# A nanobody on the helices and strands of an ArsR family regulator

The nanobody covered a mixed surface on its target, an ArsR family transcriptional regulator from Halobacteria. Strands presented leucine and valine beside glutamine and serine, while nearby helices and loops added prolines and acidic side chains. All structures and binding effects described here were predicted from modelled interfaces, not measured.

Target sequence: MRKSADWMTIWDDRILEIMSAEGPTSPTPLSKHEYVDIGKSGVSKRLNRMKDHGLVQELGNGVYSITPAGESYLEGELDAKSIEEGSEAENGDENAHV

Starting nanobody: AVQLQASGGGFVQPGGSLRLSCAASGFTFDTFADGWFRQAPGKEREFVSYINLRGGSTYYADSVKGRFTISRDNSKNTVYLQMNSLRAEDTATYYCAKLVSLDPSNPFSAKIYWGQGTQVTVSS

Structure prediction before any mutation:
Amino acid sequence: MRKSADWMTIWDDRILEIMSAEGPTSPTPLSKHEYVDIGKSGVSKRLNRMKDHGLVQELGNGVYSITPAGESYLEGELDAKSIEEGSEAENGDENAHV
Amino acid sequence: AVQLQASGGGFVQPGGSLRLSCAASGFTFDTFADGWFRQAPGKEREFVSYINLRGGSTYYADSVKGRFTISRDNSKNTVYLQMNSLRAEDTATYYCAKLVSLDPSNPFSAKIYWGQGTQVTVSS
Repeated sequence: MRKSADWMTIWDDRILEIMSAEGPTSPTPLSKHEYVDIGKSGVSKRLNRMKDHGLVQELGNGVYSITPAGESYLEGELDAKSIEEGSEAENGDENAHV
Repeated sequence: AVQLQASGGGFVQPGGSLRLSCAASGFTFDTFADGWFRQAPGKEREFVSYINLRGGSTYYADSVKGRFTISRDNSKNTVYLQMNSLRAEDTATYYCAKLVSLDPSNPFSAKIYWGQGTQVTVSS
């Protein structure tokens, strides 16, 4: 159903699901959520990576919300492999097509 | 340019009520969510409430659940915050935010617009 990208982890899906169901949040309460088994630093990394791919957006002071693209991903209507990342591409020898 | 005007602040005694509103003008963008935030002097801006127009779901910070209600009048592109049972710790400048799609055909065109703040002071 969902079409994840190689850069994504299970924690990205769980974070997006929490945000879709429970609304805007930040790394600290996310890191304490029963469905999230990574620490605050790891959560912050995931949120920033997803922000760079347009799946979440930062509202200020470390609070994030899911975007329409993030909701579409959860519903299997968006292919995360096809999303362009701006300056954050990490594919080494790969073209910036990813 | 999009203009957001938060209003309805004022002085109120503990236990009192206020209703904030945030009217948008110059909007040509599709709104997918509205939010309320607040900032007390010397503190960070904190999330208060959020309404997701996809599905109409509402969300509240734990500190305001059961006392504050967010609602929206789509015909006026206006969001409201009904604040009941106010406490001294609710004293802050309140800001509205409008989360929009700059291009409704592009799910990646999301942007956040902030309104000017309105002061709420709760003191006996």

At the start, the binder's framework residues Phe37 and Trp114 lay against Leu59 of the target. Of the three binding loops, CDR1 reached the target's Pro68, CDR2 covered Glu22 to Pro24 and Ser65, and CDR3 stretched from Gln57 to Ala69 and Ile83.

## Position 111 in CDR3

On this binder, K111S was predicted to loosen binding. Lys111 had made no lasting contact with the target, yet the serine variant could not be placed reliably. The contacts did not explain the loss, and the starting sequence remained the working design.

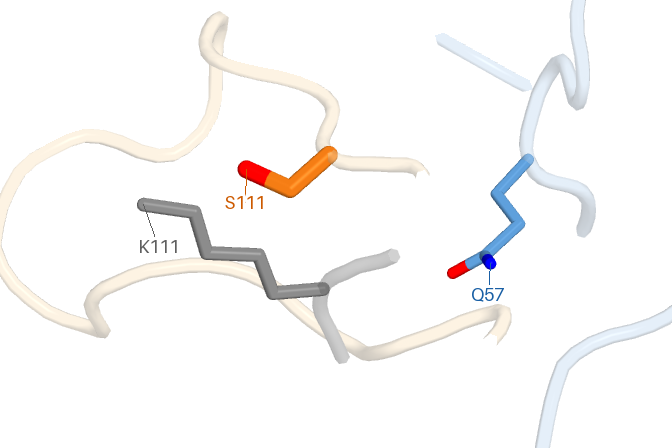
K111S near the target's Gln57, with the variant laid onto the earlier pose, the old side chain gray, the new one orange and target residues blue. Each close-up shows one of several predicted models, with close polar atoms joined by dashes; the discussion ignores those that don't recur across predictions.

## CDR2 over the target's Pro24

Had Y50K and Y59F been adopted, the target would have been held more weakly, by prediction. In CDR2, Tyr50 had rested on the target's Pro24 and Ser65, and Tyr59 on its Glu22 and Gly23. No dependable arrangement emerged for the variant. A flexible, charged lysine may have been a poor substitute for a ring against proline, although the two edits were not separated.

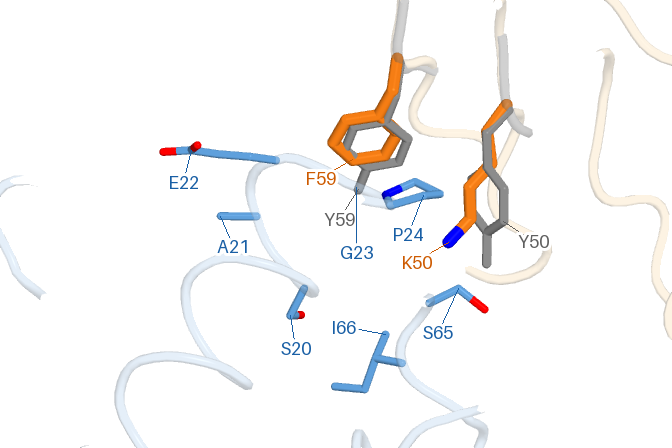
Y50K and Y59F laid onto the earlier pose, beside the target's Ser20 to Pro24, Ser65 and Ile66.

The predicted outcome of Y50R with I112L for engagement of the target was a large loss. Arginine replaced the same CDR2 ring, while Ile112 in CDR3 had only grazed the target's Gln57 to Leu59. The variant's position was again uncertain, so its new contacts could not be read.

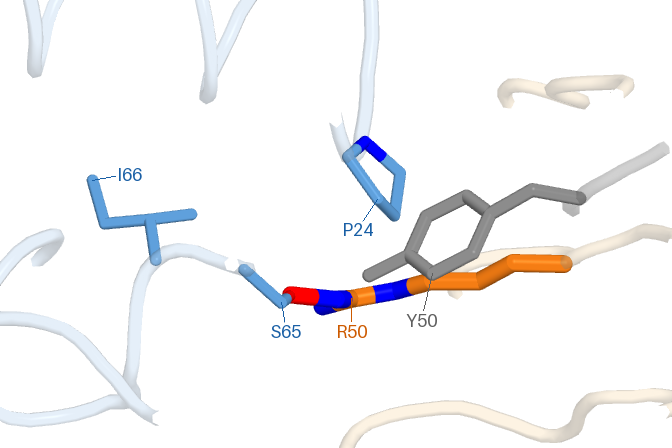
Y50R beside the target's Pro24, Ser65 and Ile66.

With N52K and Y59F, the modelled binder held the target about as firmly as before. Asn52 in CDR2 had lacked a steady partner, whereas lysine hydrogen-bonded to the backbone of the target's Ser20 and formed a salt bridge with its Glu71. The binder's Phe59 covered the target's Glu22 to Pro24. The pose shifted, the added contacts brought no net gain, and neither edit was kept.

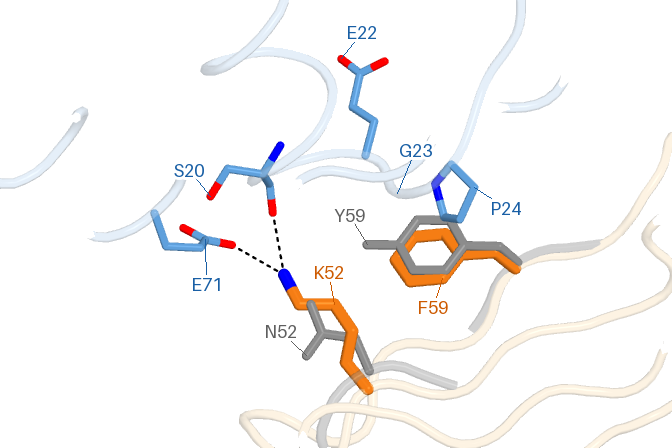
N52K and Y59F near the target's Ser20, Glu22 to Pro24 and Glu71, with the old binder laid onto the new pose.

As for Y50H with L99E, the variant was predicted to bind more loosely. Histidine offered a smaller, more polar ring, and glutamate put a charge where Leu99 of CDR3 had lain against the target's Gln57 and Leu59. Either could have spoiled nonpolar packing, but there was no trustworthy pose to inspect.

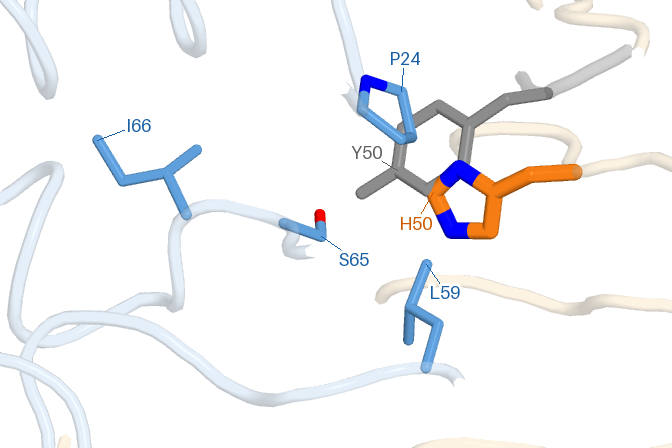
Y50H among the target's Pro24, Leu59, Ser65 and Ile66.

## CDR1 and CDR2 beside the helices

With F32Y and G55K adopted, the target was expected to be held more tightly. Tyr32 in CDR1 preserved the ring contact with the target's Pro68 and added a hydrogen bond to its Gln57. In CDR2, Gly55 had made no steady contact, but lysine bonded to both backbone and side chain of the target's Ser20 and paired with its Glu71. Both edits supplied polar partners without giving up packing, so either may have helped. The pair entered the working design.

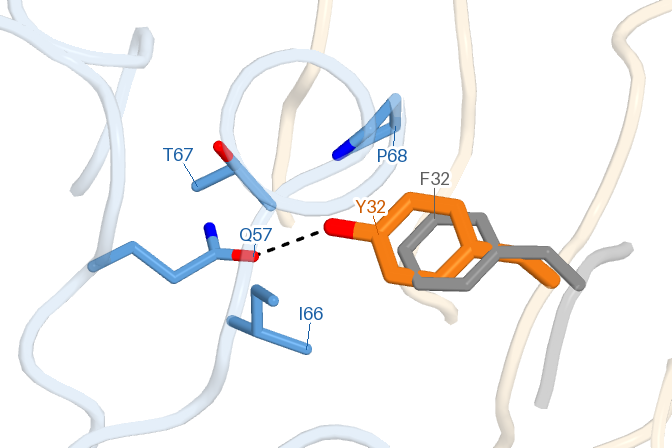
F32Y beside the target's Gln57, Thr67 and Pro68.

## The middle of CDR3

For L99T with F108S, the computed outcome was a loss. The binder's Leu99, by now in only light contact, became a threonine that hydrogen-bonded to the target's Gln57. Phe108 had nestled among the target's Gly54, Ala69, Leu78 and Ile83, of which serine merely brushed Ala69. Packing on the target's Val63 and Ser65 also disappeared, so the cost may have been spread across the interface.

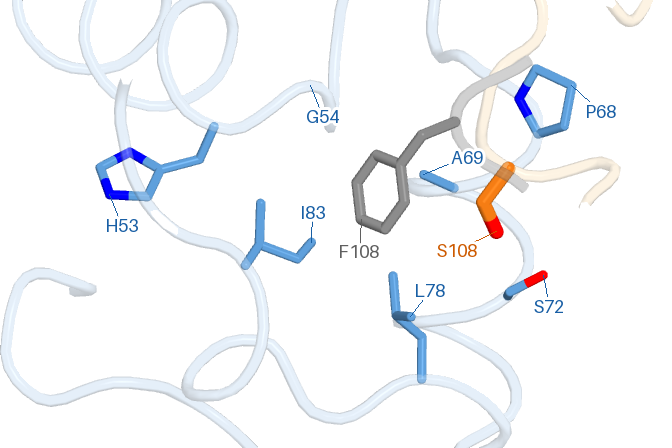
F108S among the target's Gly54, Ala69, Leu78 and Ile83.

With Y59F and F108T, the binder was predicted to hold the target about as firmly. Phe59 kept its packing but lost a hydrogen bond to the backbone of the target's Ala21. Thr108 left the nonpolar patch and skimmed the target's Ser87 and Glu88. The ring at 108 thus appeared dispensable here, which cautioned against blaming the preceding loss on its removal alone. The working design stayed unchanged.

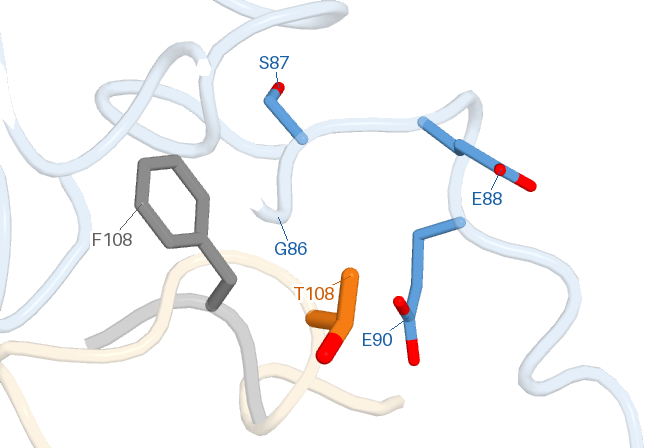
F108T near the target's Ser87 and Glu88, with the old binder laid onto the new pose.

## Along the target's Gln57 and Leu59

On the working design, Y32S with I112N gave looser predicted binding. Ser32 lost the tyrosine's contacts with the target's Gln57 and Pro68. Asn112 traded packing on Gln57 for a hydrogen bond and made a backbone bond with Glu94 in the target's tail, while the binder's Lys55 lost its salt bridge. The new polar contacts apparently did not repay those surrendered.

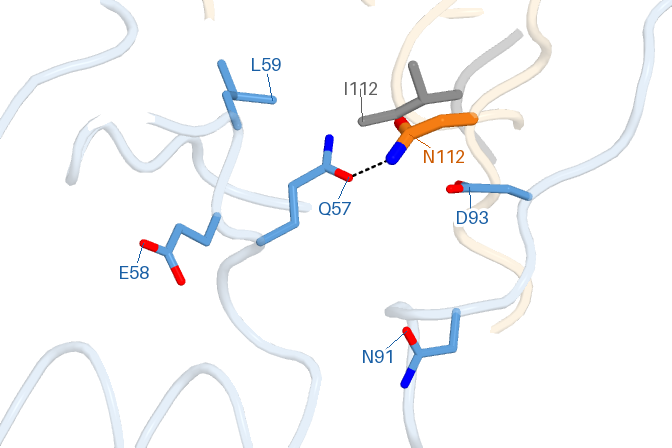
I112N beside the target's Gln57 to Leu59, Asn91 and Asp93.

Had I112H been adopted, the modelled hold on the target would have been about equally tight. Histidine exchanged isoleucine's contact with the target's Gln57 for packing on its Asp93 and a backbone bond with its Glu94. Elsewhere, the backbone bond between the binder's Pro107 and the target's Ala69 was lost. Gains and losses seemed to cancel, and the edit was not retained.

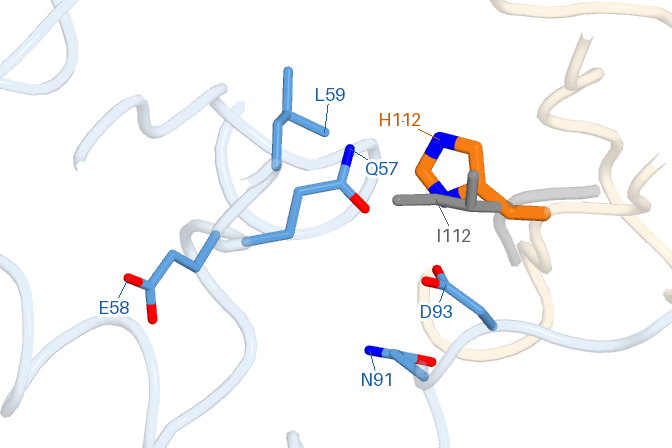
I112H beside the target's Gln57 to Leu59, Asn91 and Asp93.

The predicted outcome of S101L with I112L was an improvement. Ser101 in CDR3 had scarcely reached the target's Pro68, whereas leucine settled against it. Leu112 kept the contact with the target's Gln57 and extended to its Leu59, and the binder's Tyr50 gained a hydrogen bond to the target's Ser65. Fuller nonpolar coverage was a plausible cause, though neither leucine was tested alone. Both were carried forward.

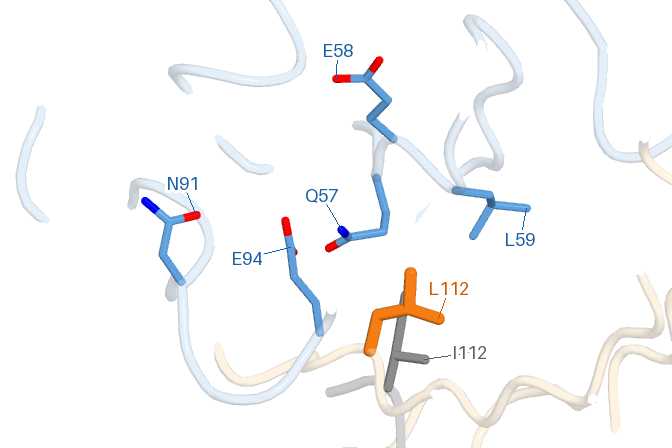
I112L beside the target's Gln57, Glu58 and Leu59.

With K55G and L112P, the modelled binder held the target far less firmly. Gly55 gave up the hydrogen bonds to the target's Ser20 and the salt bridge to its Glu71. Pro112 still met the target's Gln57 but no longer its Leu59, and proline may also have constrained the CDR3 backbone. The share owed to each edit was unresolved.

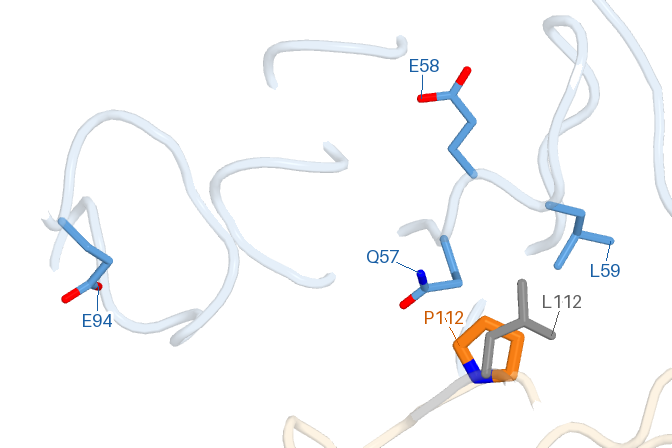
L112P near the target's Gln57 to Leu59 and Glu94.

## CDR2 beside the target's Glu71

As for N52Q, this single edit was predicted to tighten binding. Asn52 had no regular partner, and glutamine, longer by one methylene, just reached the target's Glu71. So faint a contact did not fully explain the gain. Gln52 joined the working design.

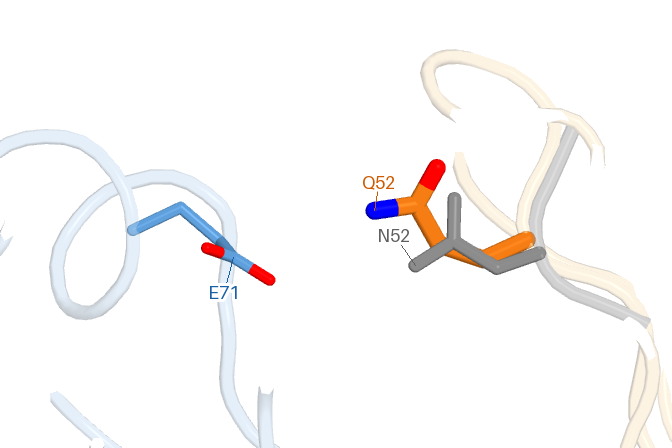
N52Q beside the target's Glu71.

## Packing from the target's Pro68 across the strands

Had L101I and L112Y been adopted, the predicted hold would have been much weaker. Ile101 still lay on the target's Pro68. Tyr112 retained leucine's partners and added hydrogen bonds to the target's Gln57 and the backbone of its Glu90 and Gly92. However, the pose shifted, parting the binder's Trp114 from the target's Leu59 and breaking the bond from Tyr50 to the target's Ser65. The larger ring may have been accommodated at its neighbours' expense, although a cost from isoleucine could not be excluded.

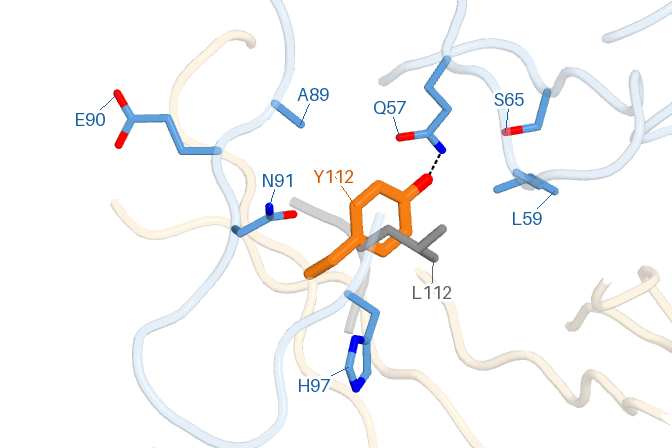
L112Y among the target's Gln57, Leu59, Ser65 and Glu90.

The computed outcome of K55R with A110W was a large loss. Arg55 kept only the bond to the backbone of the target's Ser20, losing the salt bridge despite its conserved charge. Ala110 in CDR3 had lightly touched the target's Pro68, and tryptophan spread over its Gly54, Gln57, Thr67 and Pro68. Meanwhile, the binder's Glu44 and Arg45 lost contacts with the target's Asn61. Added bulk, altered charge geometry or both may have been responsible.

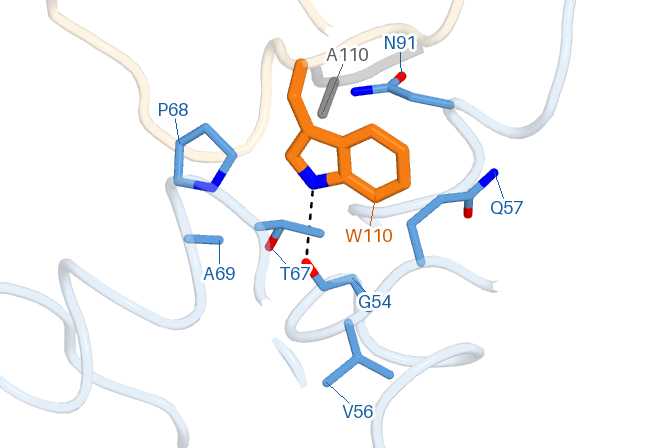
A110W among the target's Gly54, Gln57, Thr67 and Pro68.

With Y50T and L99I, the binder was predicted to hold the target far less firmly. Tyr50 had spanned the target's Pro24, Leu59 and Ser65 and hydrogen-bonded to the serine, but the short threonine reached only Pro24. Ile99 made only glancing contact with the target's Gln57, where leucine had packed. Both β-branched replacements probably lacked the necessary reach, and neither was kept.

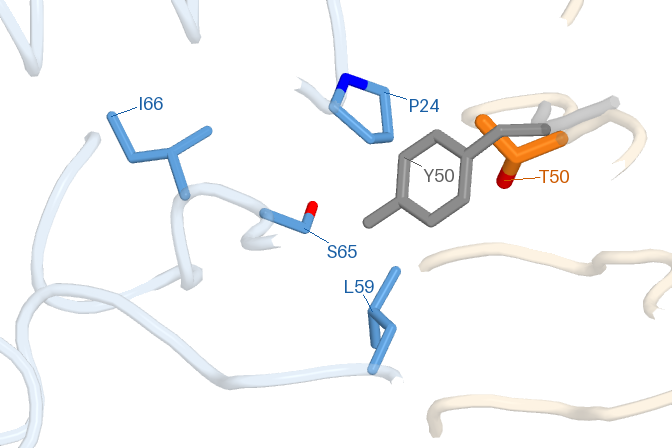
Y50T beside the target's Pro24, Leu59 and Ser65.

## The assembled interface

The best design carried F32Y, N52Q, G55K, S101L and I112L. Its predicted binding was far better than that of the start, and its interface was modelled with moderate confidence.

Final nanobody: AVQLQASGGGFVQPGGSLRLSCAASGFTFDTYADGWFRQAPGKEREFVSYIQLRKGSTYYADSVKGRFTISRDNSKNTVYLQMNSLRAEDTATYYCAKLVLLDPSNPFSAKLYWGQGTQVTVSS

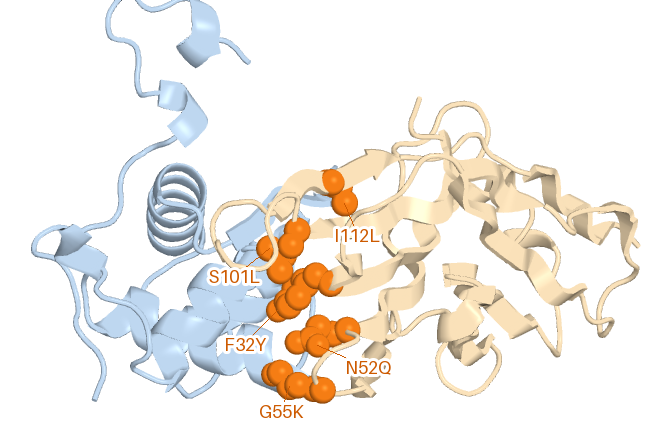
The whole final complex, with the target pale blue, the binder pale orange and the side chains that differ from the start as orange spheres.

The predictions favored aromatic and aliphatic cover for the target's prolines and strands: the binder's Tyr32 and Leu101 on Pro68, Tyr50 between Pro24 and Ser65, and Leu99 and Leu112 along Gln57, with Leu112, Phe37 and Trp114 on Leu59. Beside this packing, they favored lysine at binder position 55, linking the target's Ser20 and Glu71, and glutamine at 52, the only gain isolated by a single edit. Binder positions 59 and 108 appeared more tolerant, accepting phenylalanine and threonine together.

The predictions disfavored every variant that replaced the binder's Tyr50, Leu99 or Lys55, and those with serine at 32, tryptophan at 110, or proline or tyrosine at 112, although all these edits came in pairs. They also favored keeping Lys111, despite its lack of a steady partner. Extra bonds to the target's acidic tail came with no predicted benefit, and the favored designs added contacts on the helices and strands while preserving the packing already there.